The binder covers a mostly helical surface of 2-amino-4-hydroxy-6-hydroxymethyldihydropteridine pyrophosphokinase, where a patch of alanine, valine and leucine is bordered by charged and polar side chains. It is an 88-residue minibinder that meets this surface with two helices.

Target sequence: MADALISLGSNIGDPLAALQKAIDHLSEDPAISIKKRSSFYRTTPVGPVAQDDFINAAVLISTSLQPDALMQILLDIETKMGRDRTHAVRFGPRVIDLDLILYDDVKQKSDLVELPHPRFRERAFVLVPLAELAPLWRVDDLTLLELAAQVGDQGVKRL

Starting binder: QEEKEKLEKKLDKVVKAAAKIFEEFLKKMKKSKKDDDEDDEDIKQRLLYSARFIAYIIALNAFEDVDDEELIEEALERILELLKEKLQ

Predicted structure:
């Protein structure tokens, strides 16, 4: 069994309902157990397209799945919930985003997933919910609480 | 009245834990050689944000089962006051 941290985001339709539905889909897999869920957070989207604010959250799971198999489940949930990759605009609206951020202390880069996630250390909308769930989880020399504290204010607000 | 005393004891413990966590954070920031002087006011504001964020997460985790926004805000203020003293 391994512990993993998954980041969730949505800015289309009813984002809170979308995040809750994604969490329900995760719990349907018998190899996945939801250990904790973060609060919901609002963030202002960054990019060339004006969009509604994102709602972000994170979950801590326990799983027997290896990282690639877990990532495939996340992709399948995104597809089931209607993510259309062929029409997506970069930084445009998305029904649901699921990202595998951390999986125990595994470091890997496969065709399907890179762990730790390559861009999470600069993003408060990922770090803040993760720090709520697992403030003492270490990534190299820093805990998630310390990573989130040093990244600075990026307008992430708890709901 | 008795419940207020229990919360006060919990708050004291939480404040001490927050101070220890923030002291360790400050030591790690010094090791990263962010010694700077880039601008004293900018550094102070970054550290104040860090202190506020640490206090917030600690208060949120410590009092997650308490539906009382005034208590959570009081916890945050006490933690932050102590953490600001560490910046001096």
């Amino acid at each position: 069994m391994a512990d993993a941290l998954i980041s969730l985001g949505s800015n289309i339709g009813d984002p809170l309902a979308a995040l809750q539905k994604a969490i329900d889909h995760l719990s349907e897999d018998p190899a996945i157990s939801i250990k904790k869920r973060s609060s919901f957070y609002r963030t202002t989207p960054v990019g060339p397209v004006a969009q509604d604010d994102f709602i972000n959250a994170a979950v801590l799971i326990s799983t027997s799945l290896q990282p690639d198999a877990l990532m495939q489940i996340l992709l399948d949930i995104e597809t089931k919930m209607g993510r259309d990759r062929t029409h997506a605009v970069r930084f445009g609206p998305r029904v649901i985003d699921l990202d595998l951020i951390l999986y125990d202390d595994v470091k890997q880069k496969s065709d399907l997933v890179e762990l730790p996630h390559p861009r999470f250390r600069e993003r408060a909308f990922v770090l803040v919910p993760l720090a709520e769930l697992a403030p003492l989880w270490r990534v190299d020399d820093l805990t998630l609480l310390e990573l989130a504290a040093q990244v600075g204010d990026q307008g992430v607000k708890r709901l | 009245q008795e419940e207020k005393e229990k919360l006060e004891k919990k708050l004291d413990k939480v404040v001490k834990a927050a101070a220890k966590i923030f002291e360790e954070f400050l030591k790690k920031m010094k090791k990263s050689k962010k010694d700077d002087d880039e601008d004293d006011e900018d550094i102070k504001q970054r550290l104040l944000y860090s202190a506020r964020f640490i206090a917030y997460i600690i208060a949120l985790n410590a009092f997650e089962d308490v539906d009382d926004e005034e208590l959570i805000e009081e916890a945050l203020e006490r933690i932050l006051e102590l953490l600001k003293e560490k910046l001096q």

Binder helix 2 lays F53, I54 and I57 over the nonpolar patch around target L145 and A149. Helix 1 brings F25, K28 and M29 to the neighboring edge, around target E146 and Q150. All structures and effects on binding here come from computation, and none has been measured. Each variant is compared with its parent, the best design up to that point.

## Variant 1: Y49K and F53W

Y49K with F53W is predicted to be very damaging. In the parent, Y49 rests on target G152 and D153, while F53 nestles among target V128, A131, L145, A148 and A149. K49 finds no stable partner, and W53 reaches only V128 and D153. The binder shifts, losing the salt bridge from its K28 to target E146. Tryptophan may be too large here, though the two mutations cannot be judged separately.

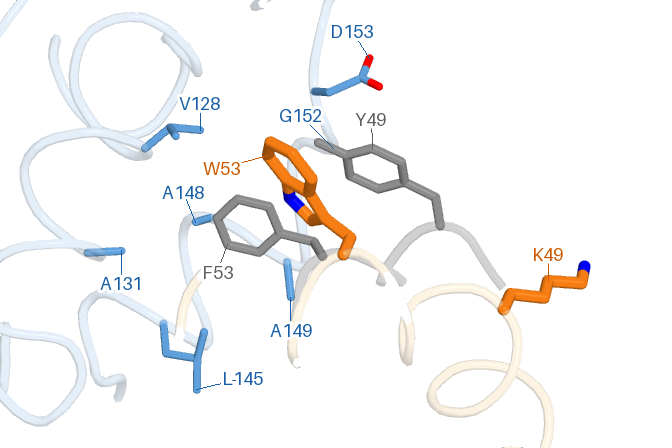
Y49K and F53W, with old side chains in gray and new ones in orange, and target residues including V128, L145 and D153 in blue. Only one of the repeated predictions is pictured each time, with dashes for its possible hydrogen bonds; the discussion ignores those that don't recur across predictions.

## Variant 2: Y49N and S50L

Combining Y49N and S50L underperforms badly in silico. The parent's S50 sits against target A149 and hydrogen bonds to its backbone. The variant cannot be placed reliably, but leucine probably crowds that close approach, while asparagine gives up the ring covering target G152 and D153.

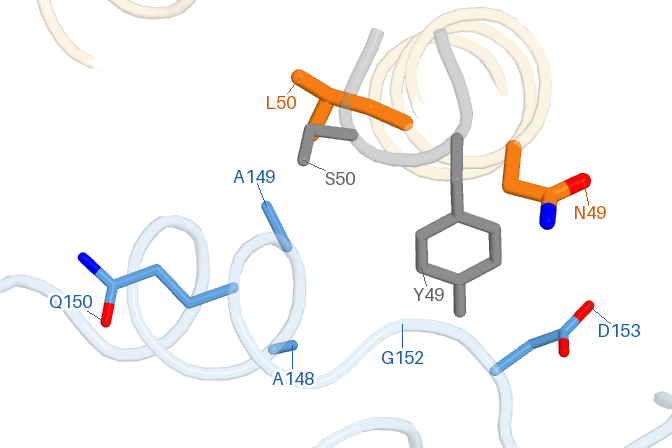
Y49N and S50L near target A149, G152 and D153.

## Variant 3: F25Y and L60I

The pair F25Y and L60I is predicted to be very harmful. F25 normally lies across target E146, A149 and Q150, and L60 against target E132 and R158. No dependable binding mode emerges, leaving it unclear whether the added hydroxyl, the altered branching or both are responsible.

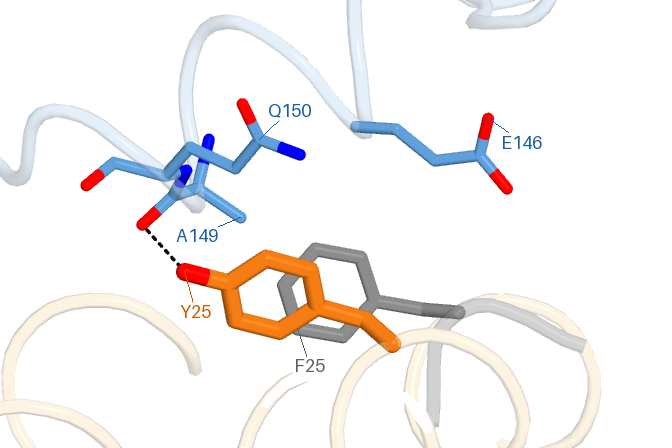
F25Y beside target E146, A149 and Q150.

## Variant 4: K28Y

On its own, K28Y is predicted to be severely damaging. The lysine forms a salt bridge with target E146, hydrogen bonds to the backbone of target D141 and leans on target L142. The variant's placement is uncertain, but a rigid, neutral ring seems a poor substitute for a flexible cation at this acidic edge.

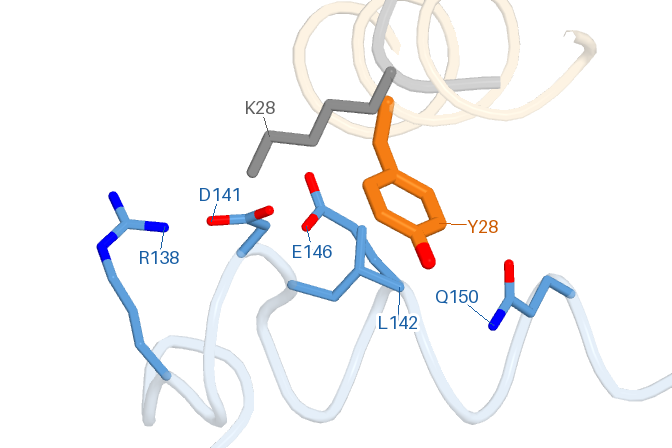
K28Y laid onto the parent's pose, with target D141, L142 and E146.

## Variant 5: F25Y and M29I

F25Y, now joined by M29I, strongly underperforms in silico. Both original residues touch target Q150, and the new contacts cannot be assigned with confidence. Two poor results cast suspicion on the tyrosine, whose hydroxyl may be awkward to bury, although it has a companion mutation each time.

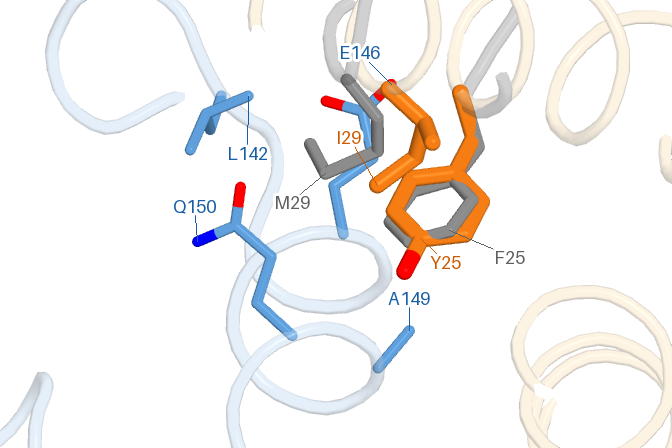
F25Y and M29I near target E146, A149 and Q150.

## Variant 6: S50I

S50I is predicted to be highly harmful. It removes the hydrogen bond to target A149 and adds a bulky, branched side chain, leaving no convincing complex. Either change could matter, but crowding is plausible where the two proteins approach so closely.

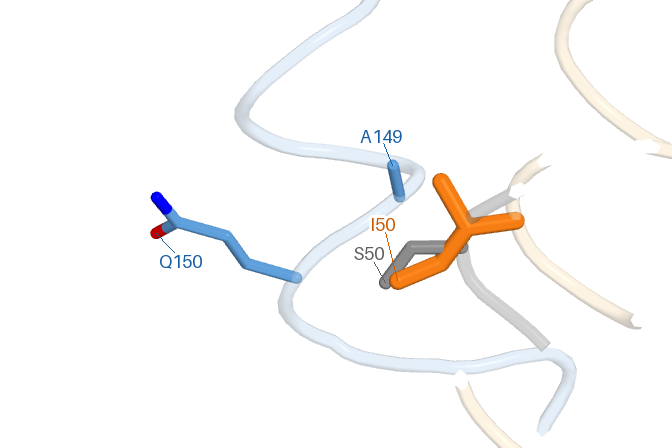
S50I opposite target A149 and Q150.

## Variant 7: Y56Q and I57E

Together, Y56Q and I57E underperform by a wide margin in silico. In the parent, Y56 lies against target R158 and I57 against target L145. The variant has no trustworthy placement. Putting a carboxylate beside leucine is a likely cost, since it would shed water without gaining a partner.

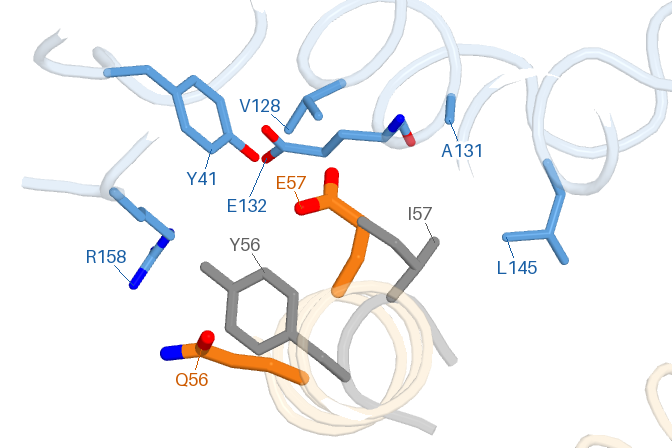
Y56Q and I57E superimposed on the parent's pose, with target E132, L145 and R158.

## Variant 8: Y49N and F53E

Y49N plus F53E is predicted to be very damaging. Two aromatic rings leave the interface, and the binder no longer settles into a credible position. In the parent's arrangement, glutamate would face target V128, A131 and L145, which offer nothing to offset its charge.

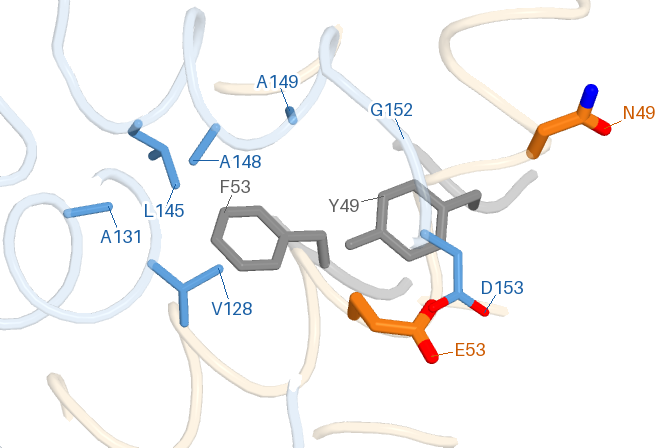
Y49N and F53E laid onto the parent's pose, with target V128, A131, L145 and D153.

## Variant 9: I54W

With I54W, the design heavily underperforms in silico. Isoleucine fits against target L145 and A149, whereas the tryptophan variant yields no reliable arrangement. Its broad, rigid ring probably needs more room than this spot provides.

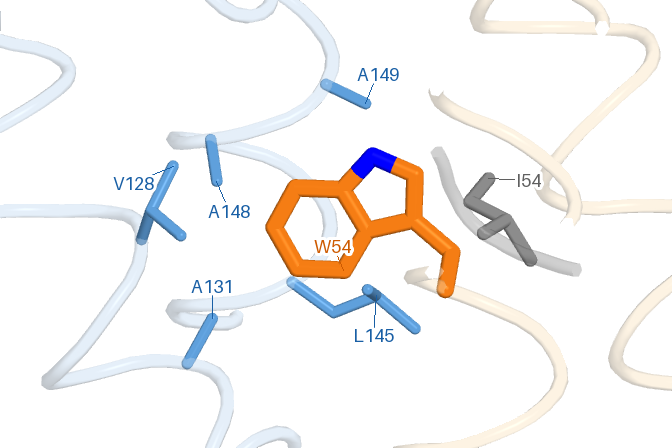
I54W near target L145, A148 and A149.

## Variant 10: S50A

S50A is predicted to be advantageous and is carried forward in the new parent. Alanine keeps the contact with target A149 while giving up the backbone hydrogen bond, so that bond appears dispensable. A methyl group is easier to bury than a hydroxyl, and the result points to size as the trouble with leucine and isoleucine.

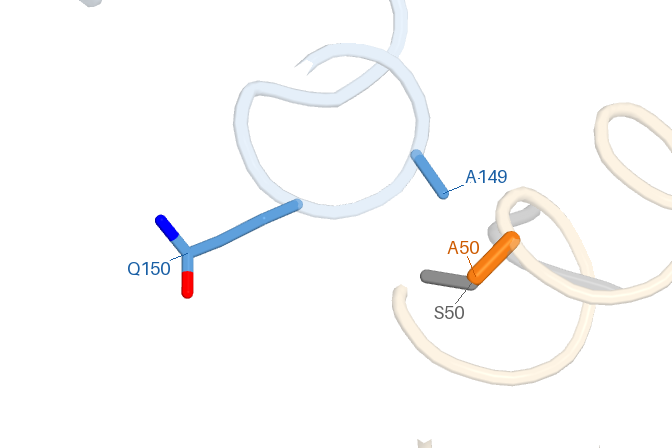
S50A opposite target A149 and Q150.

## Variant 11: K28R

K28R underperforms the new parent in silico. Arginine retains lysine's interactions with target D141, L142 and E146, but binder F25, M29 and A50 lose contact with target E146, Q150 and A149, respectively. The larger group may disturb neighboring packing. It also approaches positively charged target R138, though lysine does so in the starting design too.

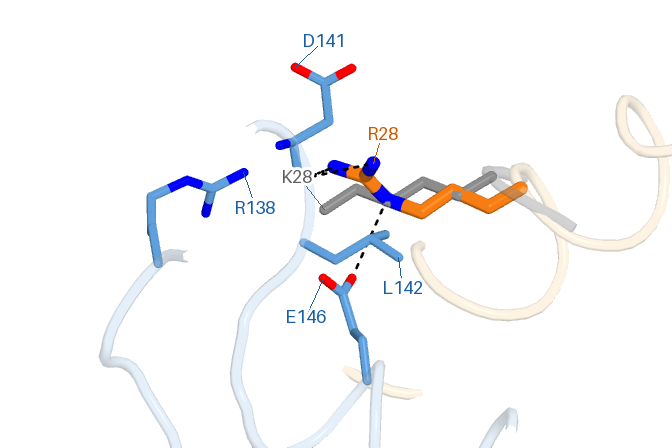
K28R among target R138, D141, L142 and E146.

## Variant 12: N61S

N61S is predicted to be harmless but brings no gain, so the parent keeps N61. Asparagine hydrogen bonds to the backbone of target E132, while the shorter serine makes no lasting contact. That bond seems to contribute little, perhaps because water can replace it.

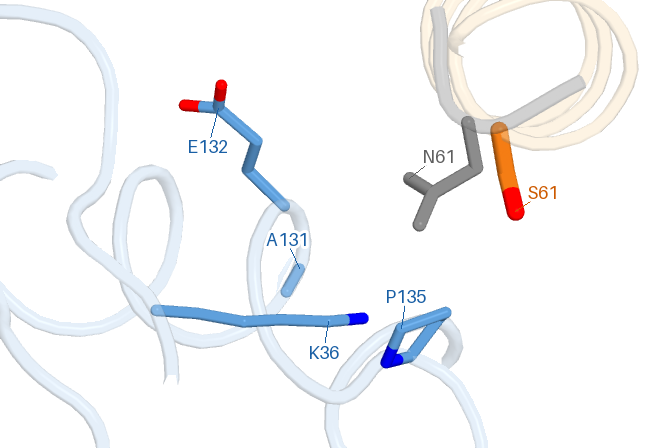
N61S near target E132 and P135.

## Variant 13: I54S

I54S is predicted to be strongly harmful. Serine still touches target L145 but no longer reaches A149, and binder A50 loses its contact there too. New contacts from binder Y49 to target A149 and binder N61 to target P135 do not compensate. Position 54 apparently needs enough nonpolar bulk to cover the patch.

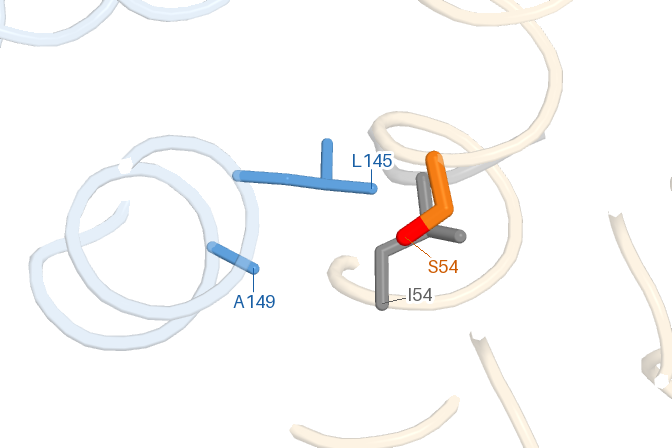
I54S beside target L145 and A149.

## Variant 14: A50V

A50V sharply underperforms in silico. Alanine sits directly against target A149, and with valine the complex becomes uncertain. Just two extra methyl groups seem enough to hold the helices apart, consistent with the larger residues tried here.

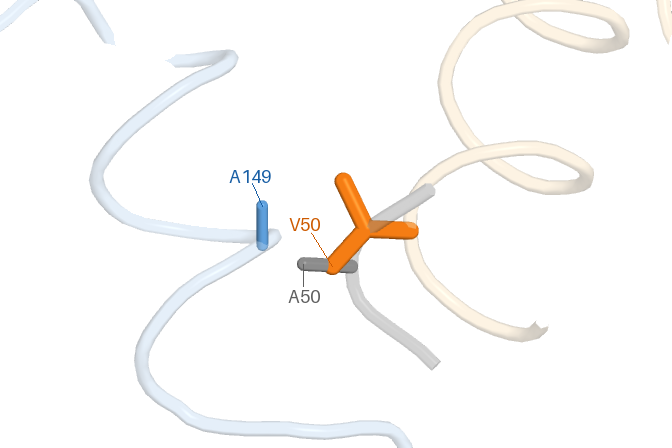
A50V facing target A149.

## Variant 15: I57G

The mutation I57G is predicted to be severely damaging. In this parent, I57 touches target E132 and L145, and without it no reliable binding mode is found. Glycine removes the side chain and also tends to destabilize helices, so both packing and shape may suffer.

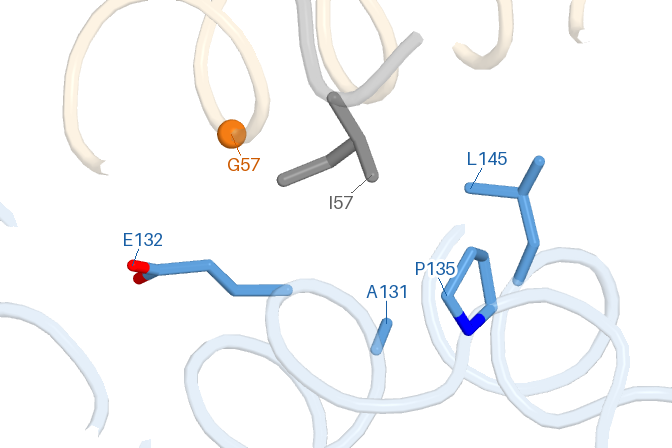
I57G near target A131, E132 and L145.

## Variant 16: Y49H

Y49H underperforms greatly in silico. Tyrosine lies against target G152 and D153, whereas histidine only grazes them. Glycine leaves the loop backbone open to a flat ring, and the smaller, more polar imidazole probably covers it too poorly.

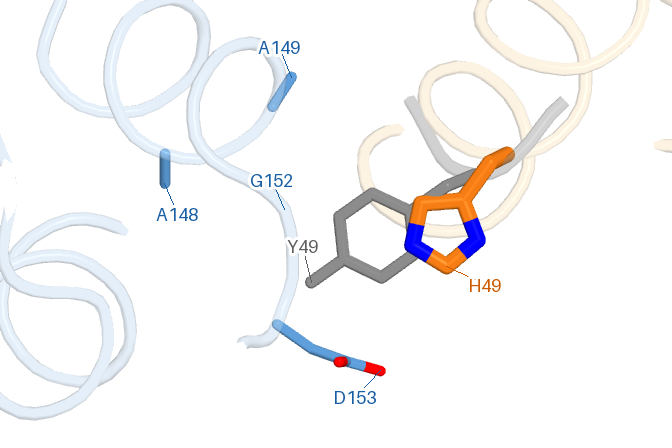
Y49H beside target G152 and D153.

## Variant 17: I54M and Y56L

I54M with Y56L outperforms the parent in silico, and both are kept. Methionine preserves the contacts with target L145 and A149 and adds E146. L56 only brushes target R158, where tyrosine made fuller contact, and binder N61 gains contact with target P135. Methionine's flexible reach is a reasonable explanation, but neither mutation is tested alone.

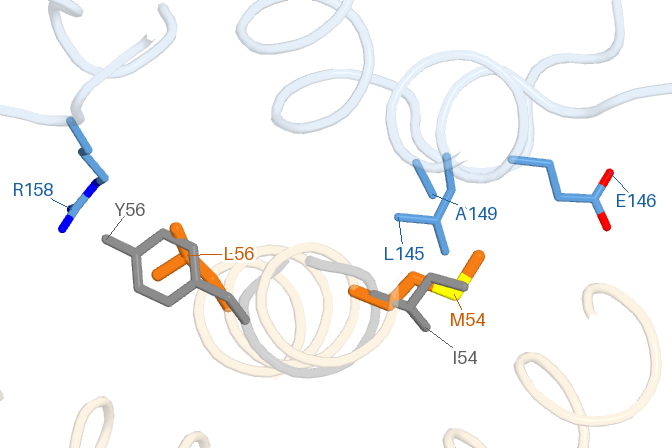
I54M and Y56L with target L145, E146, A149 and R158.

## Variant 18: S32K

S32K is predicted to be tolerated, performing about as well as the parent, and is not adopted. Serine has no consistent target partner, while lysine reaches target Q150 to form a hydrogen bond. Restraining a long, well-hydrated side chain may cost about as much as that bond returns.

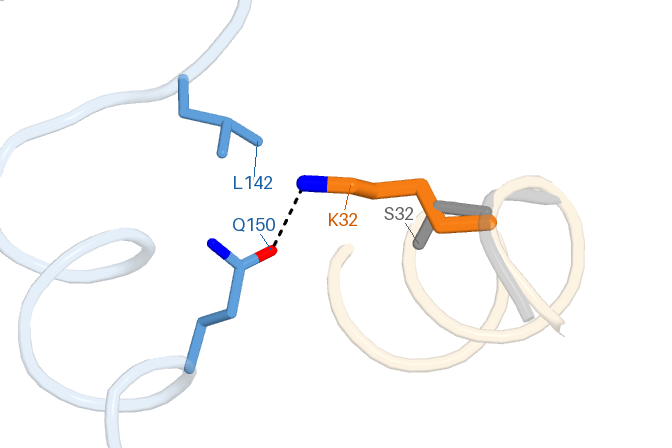
S32K near target L142 and Q150.

## What the predictions favor

The best design is variant 17, which carries S50A, I54M and Y56L. It far outperforms the starting binder in silico, and its interface is predicted with confidence.

Final binder: QEEKEKLEKKLDKVVKAAAKIFEEFLKKMKKSKKDDDEDDEDIKQRLLYAARFMALIIALNAFEDVDDEELIEEALERILELLKEKLQ

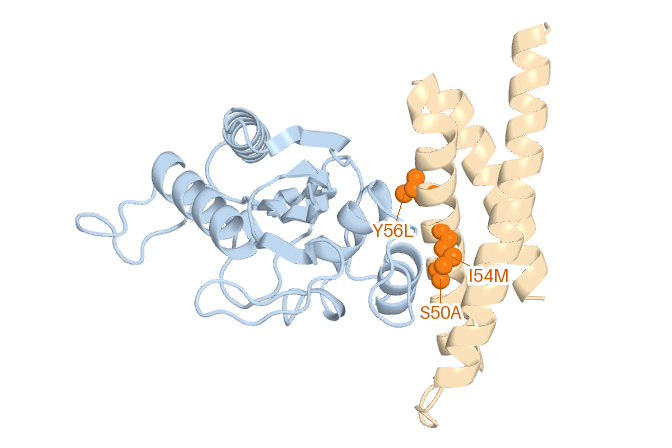
The whole final complex, with the target in pale blue, the binder in pale orange and side chains that differ from the start as orange spheres.

The predictions favor a closely fitted nonpolar face over target L145 and A149. Binder F53 sits at its center, with a very small residue at 50, preferably alanine, a medium-sized hydrophobic residue at 54 and isoleucine at 57. Methionine at 54 does best in the company of leucine at 56. Around this core, the favored choices are tyrosine at 49 against the target's G152 loop and lysine at 28 beside target E146. Phenylalanine looks worth keeping at 25 and 53, though that evidence comes only from paired mutations.

The changes to avoid are extra bulk at 50, a very large or small polar residue at 54, glycine at 57 and, probably, charge on the nonpolar patch. Gaining or losing a peripheral hydrogen bond at 32 or 61 makes little predicted difference, so the fit of the core deserves attention first.